Designing a minibinder for a thioredoxin-like fold

A methionine sits in a loop of the target, just after a glycine and two valines, in a stretch that offers both greasy side chains and backbone hydrogen bonds. The target is the thioredoxin-like fold domain-containing protein of Pogseptimavirus VspSw1, and the binder is a 90-residue minibinder. Every structure and outcome here is a computational prediction, not a laboratory result.

Target sequence: MKIYLFSSNGCYPCEKAQDVVSKILKENPLIDIIKVTRPDPLFASYGVVMVPTLLIDPGDKPGAALVGVSNITKVEVEGLLRDFGFLQ

Starting binder: GFEFELKSEEDIEKLADEIVDWFKKNKPKASSLGRLPYSPDPKKKARYKFIKLQLLYRVAELAAKGASEEEIRRKVKKAASEALKELKAA

This is the structural model for those sequences.
């Protein structure tokens, strides 16, 4: 059960996505979202090409990803977290 | 679906062209490509499908910004080549 924000240095869209994630984490301190910055072997492990990408890996169950800053909004991320049971 | 393994750099270039050609024919909305399924079992086939969907999103994103077909093909081939290099390095 892992939640990642895939990012890169010098990426303004990634900074905007991090701002969204940071606000959600402040409001929900029990949620852990791991920032992964290129280069990192987790990119290849998950097949992530585009940044920013928010990815939920629930383990042995189907997961999901939000690809691109226009999809990594507070509403979209909270909806996804709720769908996977991380928020009520 | 395009369920095949990436075997070489030539295959990646063909993949990029196939994605662009598919996009030209189908013209999917970028909003329908932003939330992608992720398989919890990251077998090579599932990772390649996820890579293909991300590249399709890239095509849609560039098209929405008004990029020419030539620029779209060039940037998508570069992204696909970089993805292959990362898979080989892991």
């Amino acid at each position: 059960m892992k939640i990642y924000l895939f990012s890169s240095n010098g990426c303004y869209p990634c900074e905007k996505a991090q701002d969204v994630v940071s606000k959600i984490l402040k409001e929900n301190p029990l949620i852990d979202i791991i920032k992964v910055t290129r280069p990192d072997p987790l990119f290849a492990s998950y097949g992530v090409v585009m940044v920013p990408t928010l990815l939920i890996d629930p383990g042995d169950k189907p997961g999901a990803a939000l690809v691109g800053v226009s999809n990594i909004t507070k509403v979209e991320v909270e909806g996804l977290l709720r769908d996977f049971g991380f928020l009520q | 679906g395009f369920e095949f393994e990436l075997k070489s750099e030539e295959d990646i270039e063909k993949l990029a062209d196939e994605i662009v050609d598919w996009f030209k024919k189908n013209k999917p909305k970028a909003s329908s490509l932003g939330r992608l399924p992720y398989s919890p079992d990251p077998k090579k086939k599932a990772r390649y499908k996820f890579i293909k969907l991300q590249l399709l999103y890239r095509v849609a994103e560039l098209a929405a910004k008004g990029a020419s077909e030539e620029e779209i093909r060039r940037k998508v081939k570069k992204a696909a080549s970089e993805a292959l290099k990362e898979l080989k390095a892991a």

That methionine is the target's Met50, and the binder's second helix lies against its loop. Binder residues 34 to 38 pair, backbone to backbone, with the target strand running from Gly63 to Val67, while the third helix reaches the target's Arg38 and Ala44. Each trial makes substitutions in the best binder so far, called the parent sequence.

In the first trial, the predicted effect of R58Y+E82Q is favorable for binding. Tyr58, on the second helix, rests against the target's Met50 as the arginine did, and an aromatic ring plausibly suits methionine better. Gln82, on the third helix, grazes the target's Arg38, where glutamate made no lasting contact. Either could be responsible, and both enter the parent sequence.

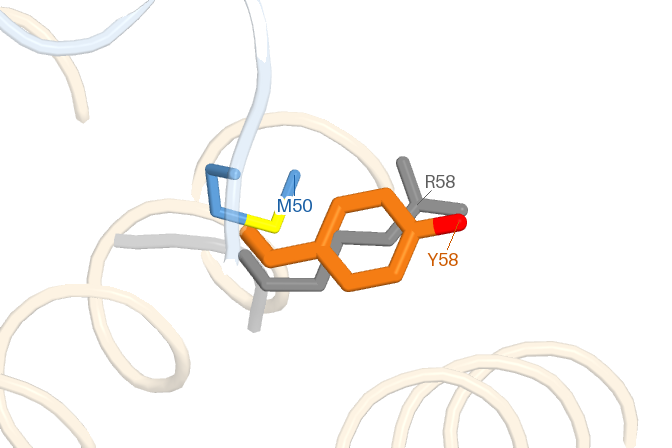
R58Y beside the target's Met50, with the old side chain gray, the new one orange and target residues blue. Throughout, dashed lines are the polar contacts of just the one model drawn; the description keeps to bonds found in a majority of the models.

What L36F+L55M does to modelled binding is reduce it. In the binder's strand, Phe36 keeps leucine's backbone bond to the target's Ala65 and its contact with Val67, while Met55 leans more fully on the target's Val49. However, binder Pro40 and Phe50 lose the target's Lys61 and Leu55, respectively, so the ring may shift the fit. The parent sequence stays.

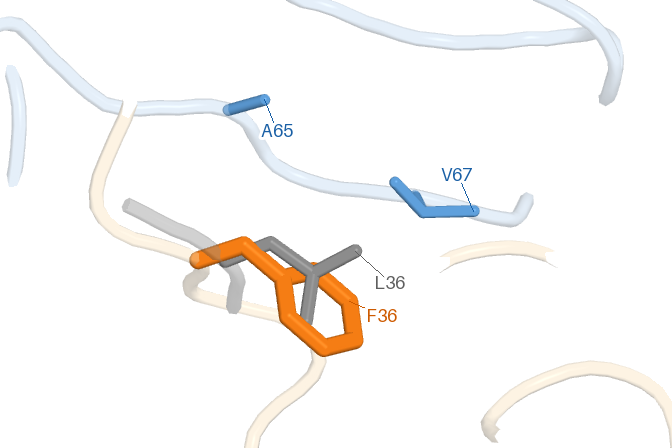
L36F with the target's Ala65 and Val67.

Predicted binding improves after I51M+E70A. Met51, on the second helix, covers the target's Gly47 and Val49 just as isoleucine did, and position 70 is away from the interface with either side chain. Flexible methionine may settle better against the loop, but the contacts do not explain the gain. Both substitutions are carried forward.

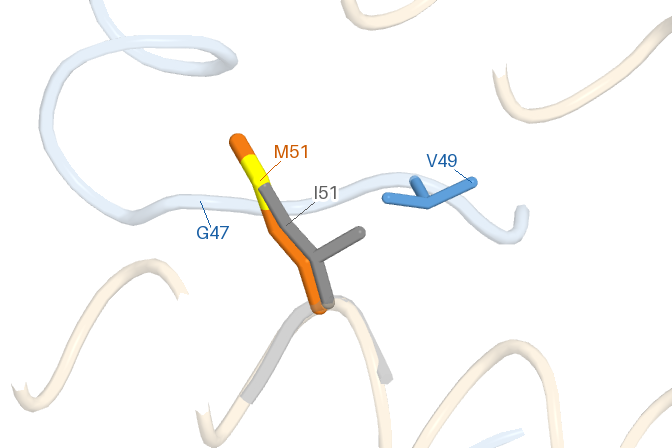
I51M with the target's Gly47 and Val49.

Y38F+K49R yields a binder computed to be about equivalent to the parent sequence, which is retained. In the strand, Phe38 keeps tyrosine's backbone bond to the target's Gly63 and its contacts with Tyr46, Leu55 and Ala64, adding Asp57. Binder position 49 makes no stable contact before or after. The tyrosine hydroxyl appears dispensable.

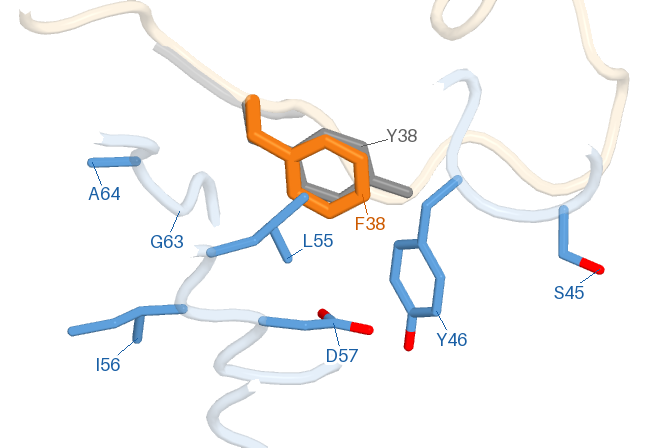
Y38F among the target's Tyr46, Leu55, Asp57, Gly63 and Ala64.

Were the binder to take on L36N+L87H, the expected result would be weaker binding. Asn36 still bonds to the backbone of the target's Ala65 but gives up leucine's contact with Val67, probably because a small polar group covers valine poorly. His87, like the leucine before it, only brushes the target's Ala44. Neither is kept.

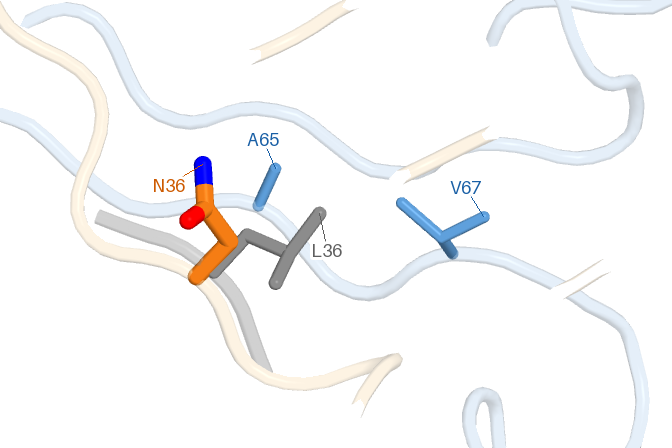
L36N with the target's Ala65 and Val67.

For Y38V+E86D, the predicted effect on binding is favorable. Val38 holds the backbone bond to the target's Gly63 and trades contact with Tyr46 for Ala65, while binder Pro42 takes up Tyr46. Valine's branched shape generally suits strands. On the third helix, the shorter Asp86 preserves the salt bridge to the target's Arg38 and also touches Phe43. The credit cannot be divided, and the pair joins the parent sequence.

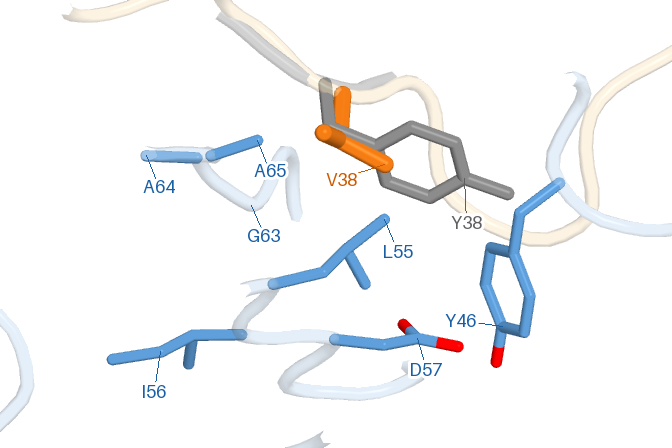
Y38V with the target's Tyr46, Leu55, Gly63, Ala64 and Ala65.

What M51I+Q54A does to predicted binding is reduce it sharply, leaving no reliable bound structure. In the parent sequence, Gln54 reaches from the second helix to hydrogen-bond with the backbone of the target's Gly47, Val49 and Met50, which alanine's side chain cannot do. Since Ile51 was tolerated earlier, losing the glutamine is the likelier cause. The variant is dropped.

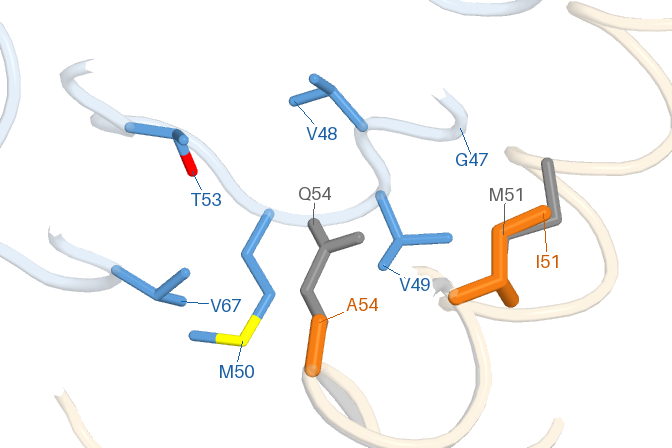
Q54A and M51I beside the target's Gly47, Val48, Val49 and Met50.

Modelled binding deteriorates after G34L+F50A. Leu34, just before the binder's strand, touches the target's Leu66, Asn71 and Glu76 but forfeits glycine's backbone bond to Val67. On the second helix, Phe50 covered the target's Gly47, Val48, Leu55 and Ala65, whereas alanine reaches only Gly47. Lost strand pairing and an underfilled hydrophobic patch could each matter, and neither substitution is adopted.

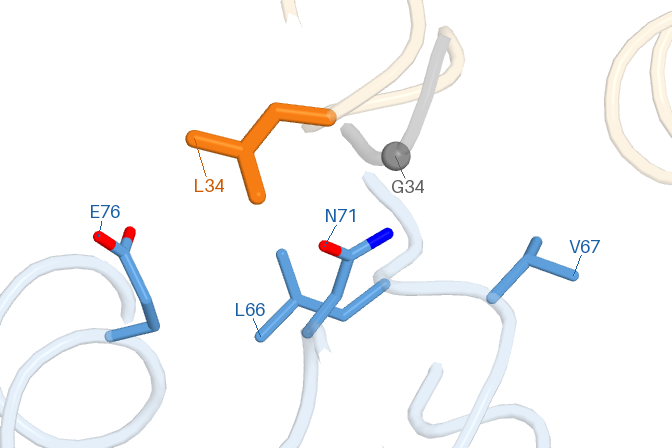
G34L with the target's Leu66, Val67, Asn71 and Glu76.

G34F+A83M yields a binder predicted to be much looser, and is discarded. Phe34 bonds to the backbone of the target's Ala65 instead of Val67, while binder Leu36 loses Val67 and Pro40 loses Lys61 and Pro62. This suggests that the strand slips out of register. Met83, on the third helix, meets the target's Val49 as alanine did, though its bulk may add strain.

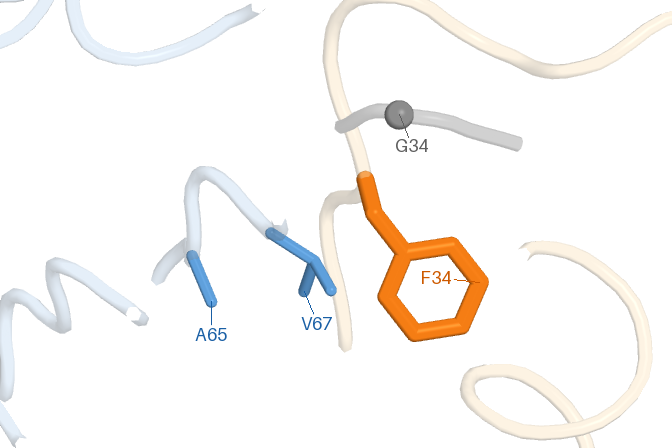
G34F with the target's Ala65 and Val67, the old binder laid onto the new pose.

With L36F+Y57I, the expected result would be a loss of binding, so the parent sequence stands. Phe36 keeps its backbone bond but here loses the target's Val67. On the second helix, Ile57 touches the target's Met50 and Val67, giving up tyrosine's contact with Gly68 and hydrogen bond to Asn71. Binder Gly34 also loses its backbone bond, again suggesting a disturbed strand.

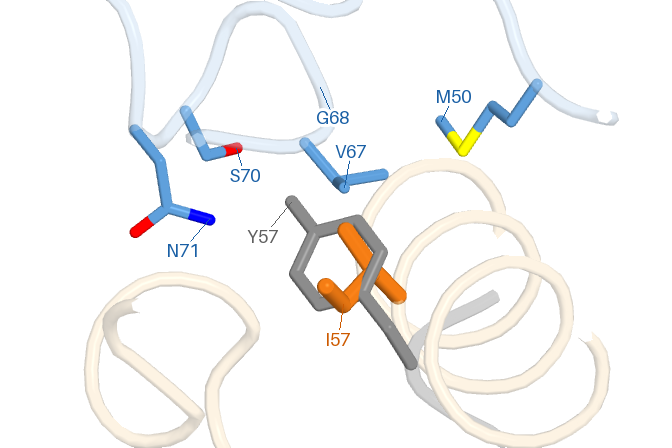
Y57I with the target's Met50, Val67, Gly68 and Asn71.

The computed effect of Y57Q+K88Q is roughly neutral for binding. Gln57 only skims the target's Val67 and Asn71, and binder position 88 stays out of steady contact. Even the backbone bond from binder Gly34 disappears, so neither it nor the tyrosine ring seems essential on its own. The parent sequence is unchanged.

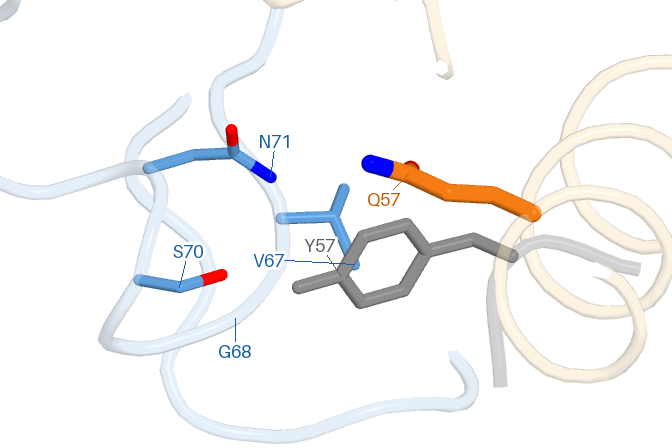
Y57Q with the target's Val67, Gly68, Ser70 and Asn71.

What L36F+A83P does to modelled binding is weaken it greatly. Phe36 retains the target's Ala65 and Val67, and Pro83 touches Val49 as alanine did, so these contacts explain little. Proline lacks the amide hydrogen a helix needs and may distort the third helix. Still, every variant carrying L36F has fallen behind, so the blame may be shared. Both are set aside.

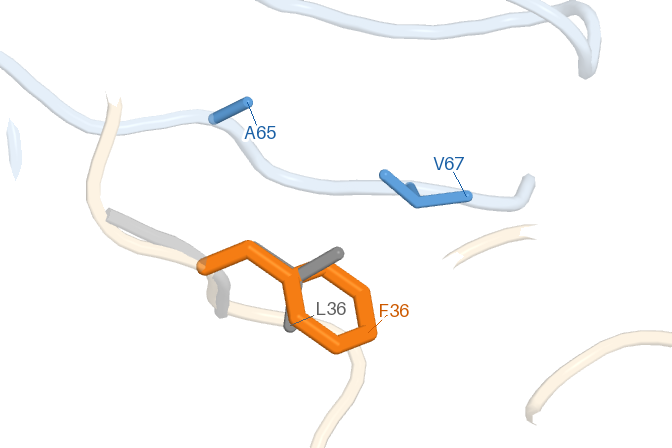
L36F beside the target's Ala65 and Val67.

Predicted binding declines after R35K+A79D, and the pair is not kept. Lys35, in the strand, preserves arginine's salt bridge to the target's Asp83 and its contacts with Leu66 and Leu80. Asp79, on the third helix, presses on the target's Met50, which alanine only grazed. A charge against that nonpolar side chain is a plausible cost, although lysine is not cleared.

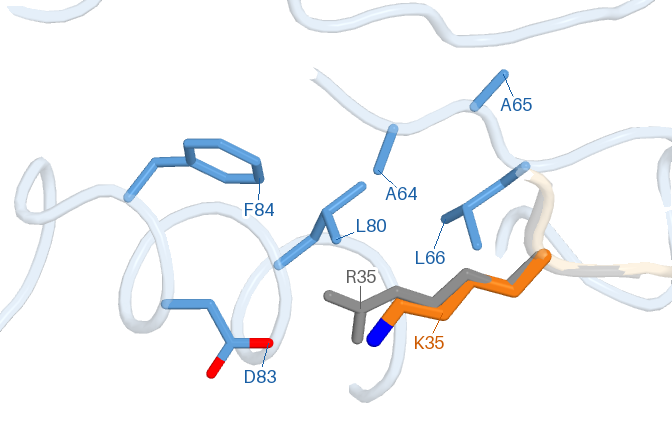
R35K with the target's Leu66, Leu80 and Asp83.

E10A+D41K+Y57R yields a binder predicted to be tighter. Binder positions 10 and 41 have no stable target contact before or after. Arg57 stays against the target's Val67 and replaces tyrosine's hydrogen bond to Asn71 with bonds to Ser70 and the Val67 backbone. Its long stem and polar tip seem suited to this mixed surface, though the other two substitutions also make the binder more positive and may contribute. All three enter the parent sequence.

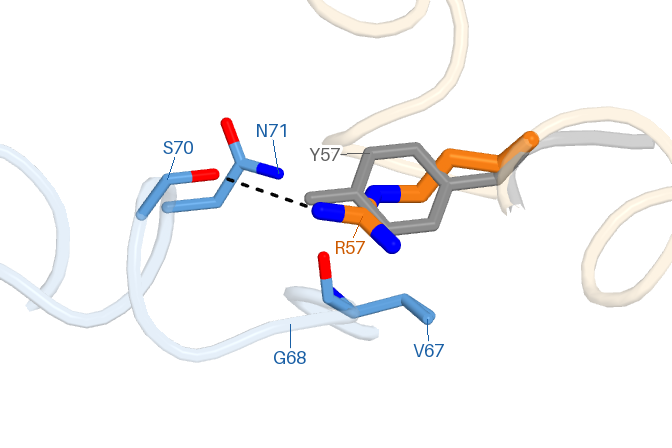
Y57R with the target's Val67, Gly68, Ser70 and Asn71.

Were the binder to take on F50T+R57A, the modelled result would be a large loss of binding. Thr50 keeps only the target's Gly47, uncovering Val48, Leu55 and Ala65. Ala57 loses both of arginine's hydrogen bonds, and binder Gln54 loses its bond to the target's Gly47. Shrinking two side chains on one helix probably removes much of its grip. Neither is carried forward.

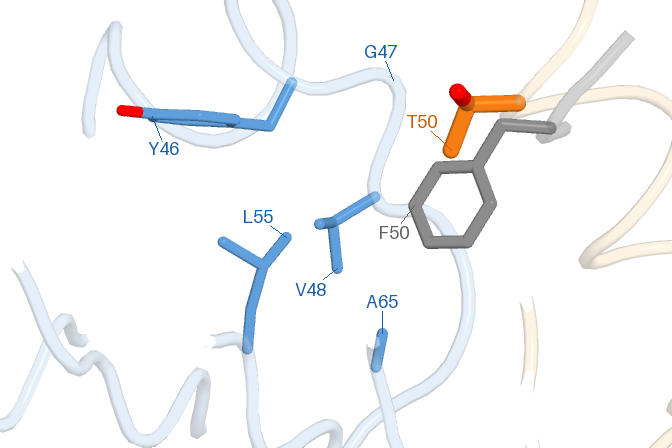
F50T with the target's Gly47, Val48, Leu55 and Ala65.

For S32D+K52A, the predicted effect is about neutral for binding. Neither binder position, in a loop and the second helix respectively, contacts the target steadily before or after, which fits the lack of change. The parent sequence stays.

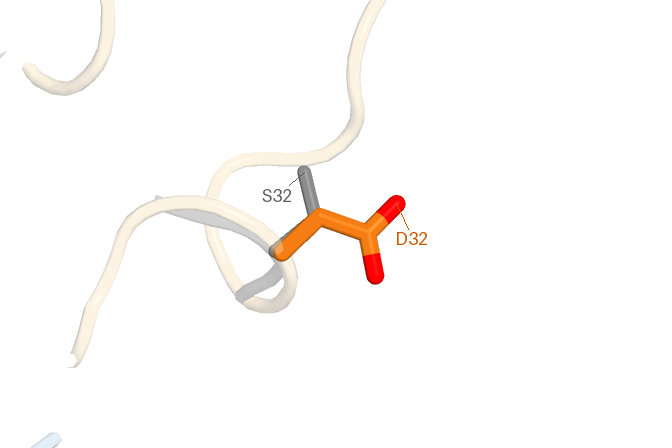
S32D, with no target residue close enough to be drawn.

The best design overall is therefore the one produced by E10A+D41K+Y57R, which also carries Y38V, I51M, R58Y, E70A, E82Q and E86D. It is predicted to bind far better than the starting binder, and its interface is modelled with confidence.

Final binder: GFEFELKSEADIEKLADEIVDWFKKNKPKASSLGRLPVSPKPKKKARYKFMKLQLLRYVAELAAKGASEAEIRRKVKKAASQALKDLKAA

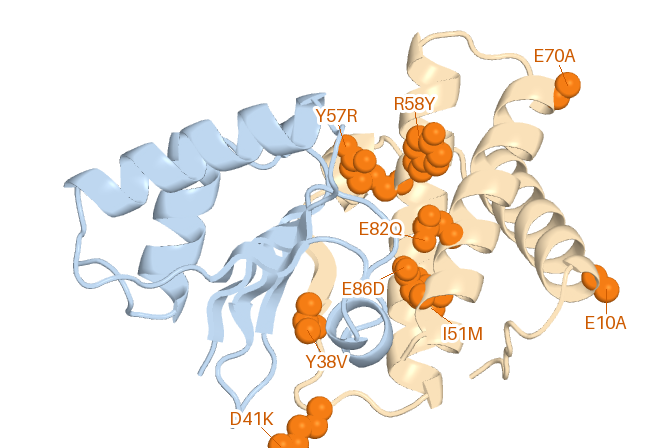
The final complex, with the target pale blue, the binder pale orange and side chains that differ from the start as orange spheres.

The predictions favor a binder that pairs with the target's strand and grips the Met50 loop, although no substitution was tested alone. Along the binder's strand, they favor glycine at 34, arginine at 35 facing the target's Asp83, leucine at 36 on the target's Val67, and compact valine at 38. On the second helix, they favor a large hydrophobic side chain at 50, methionine at 51, glutamine at 54 to bond with the loop's backbone, a long hydrogen-bond donor at 57, and tyrosine at 58 against the target's Met50. On the third helix, they favor alanine at 79 and 83, and an acid at 86 for the target's Arg38.

The predictions argue against bulk at binder position 34, an aromatic or small polar residue at 36, small side chains at 50 or 54, a negative charge at 79, and methionine or proline at 83.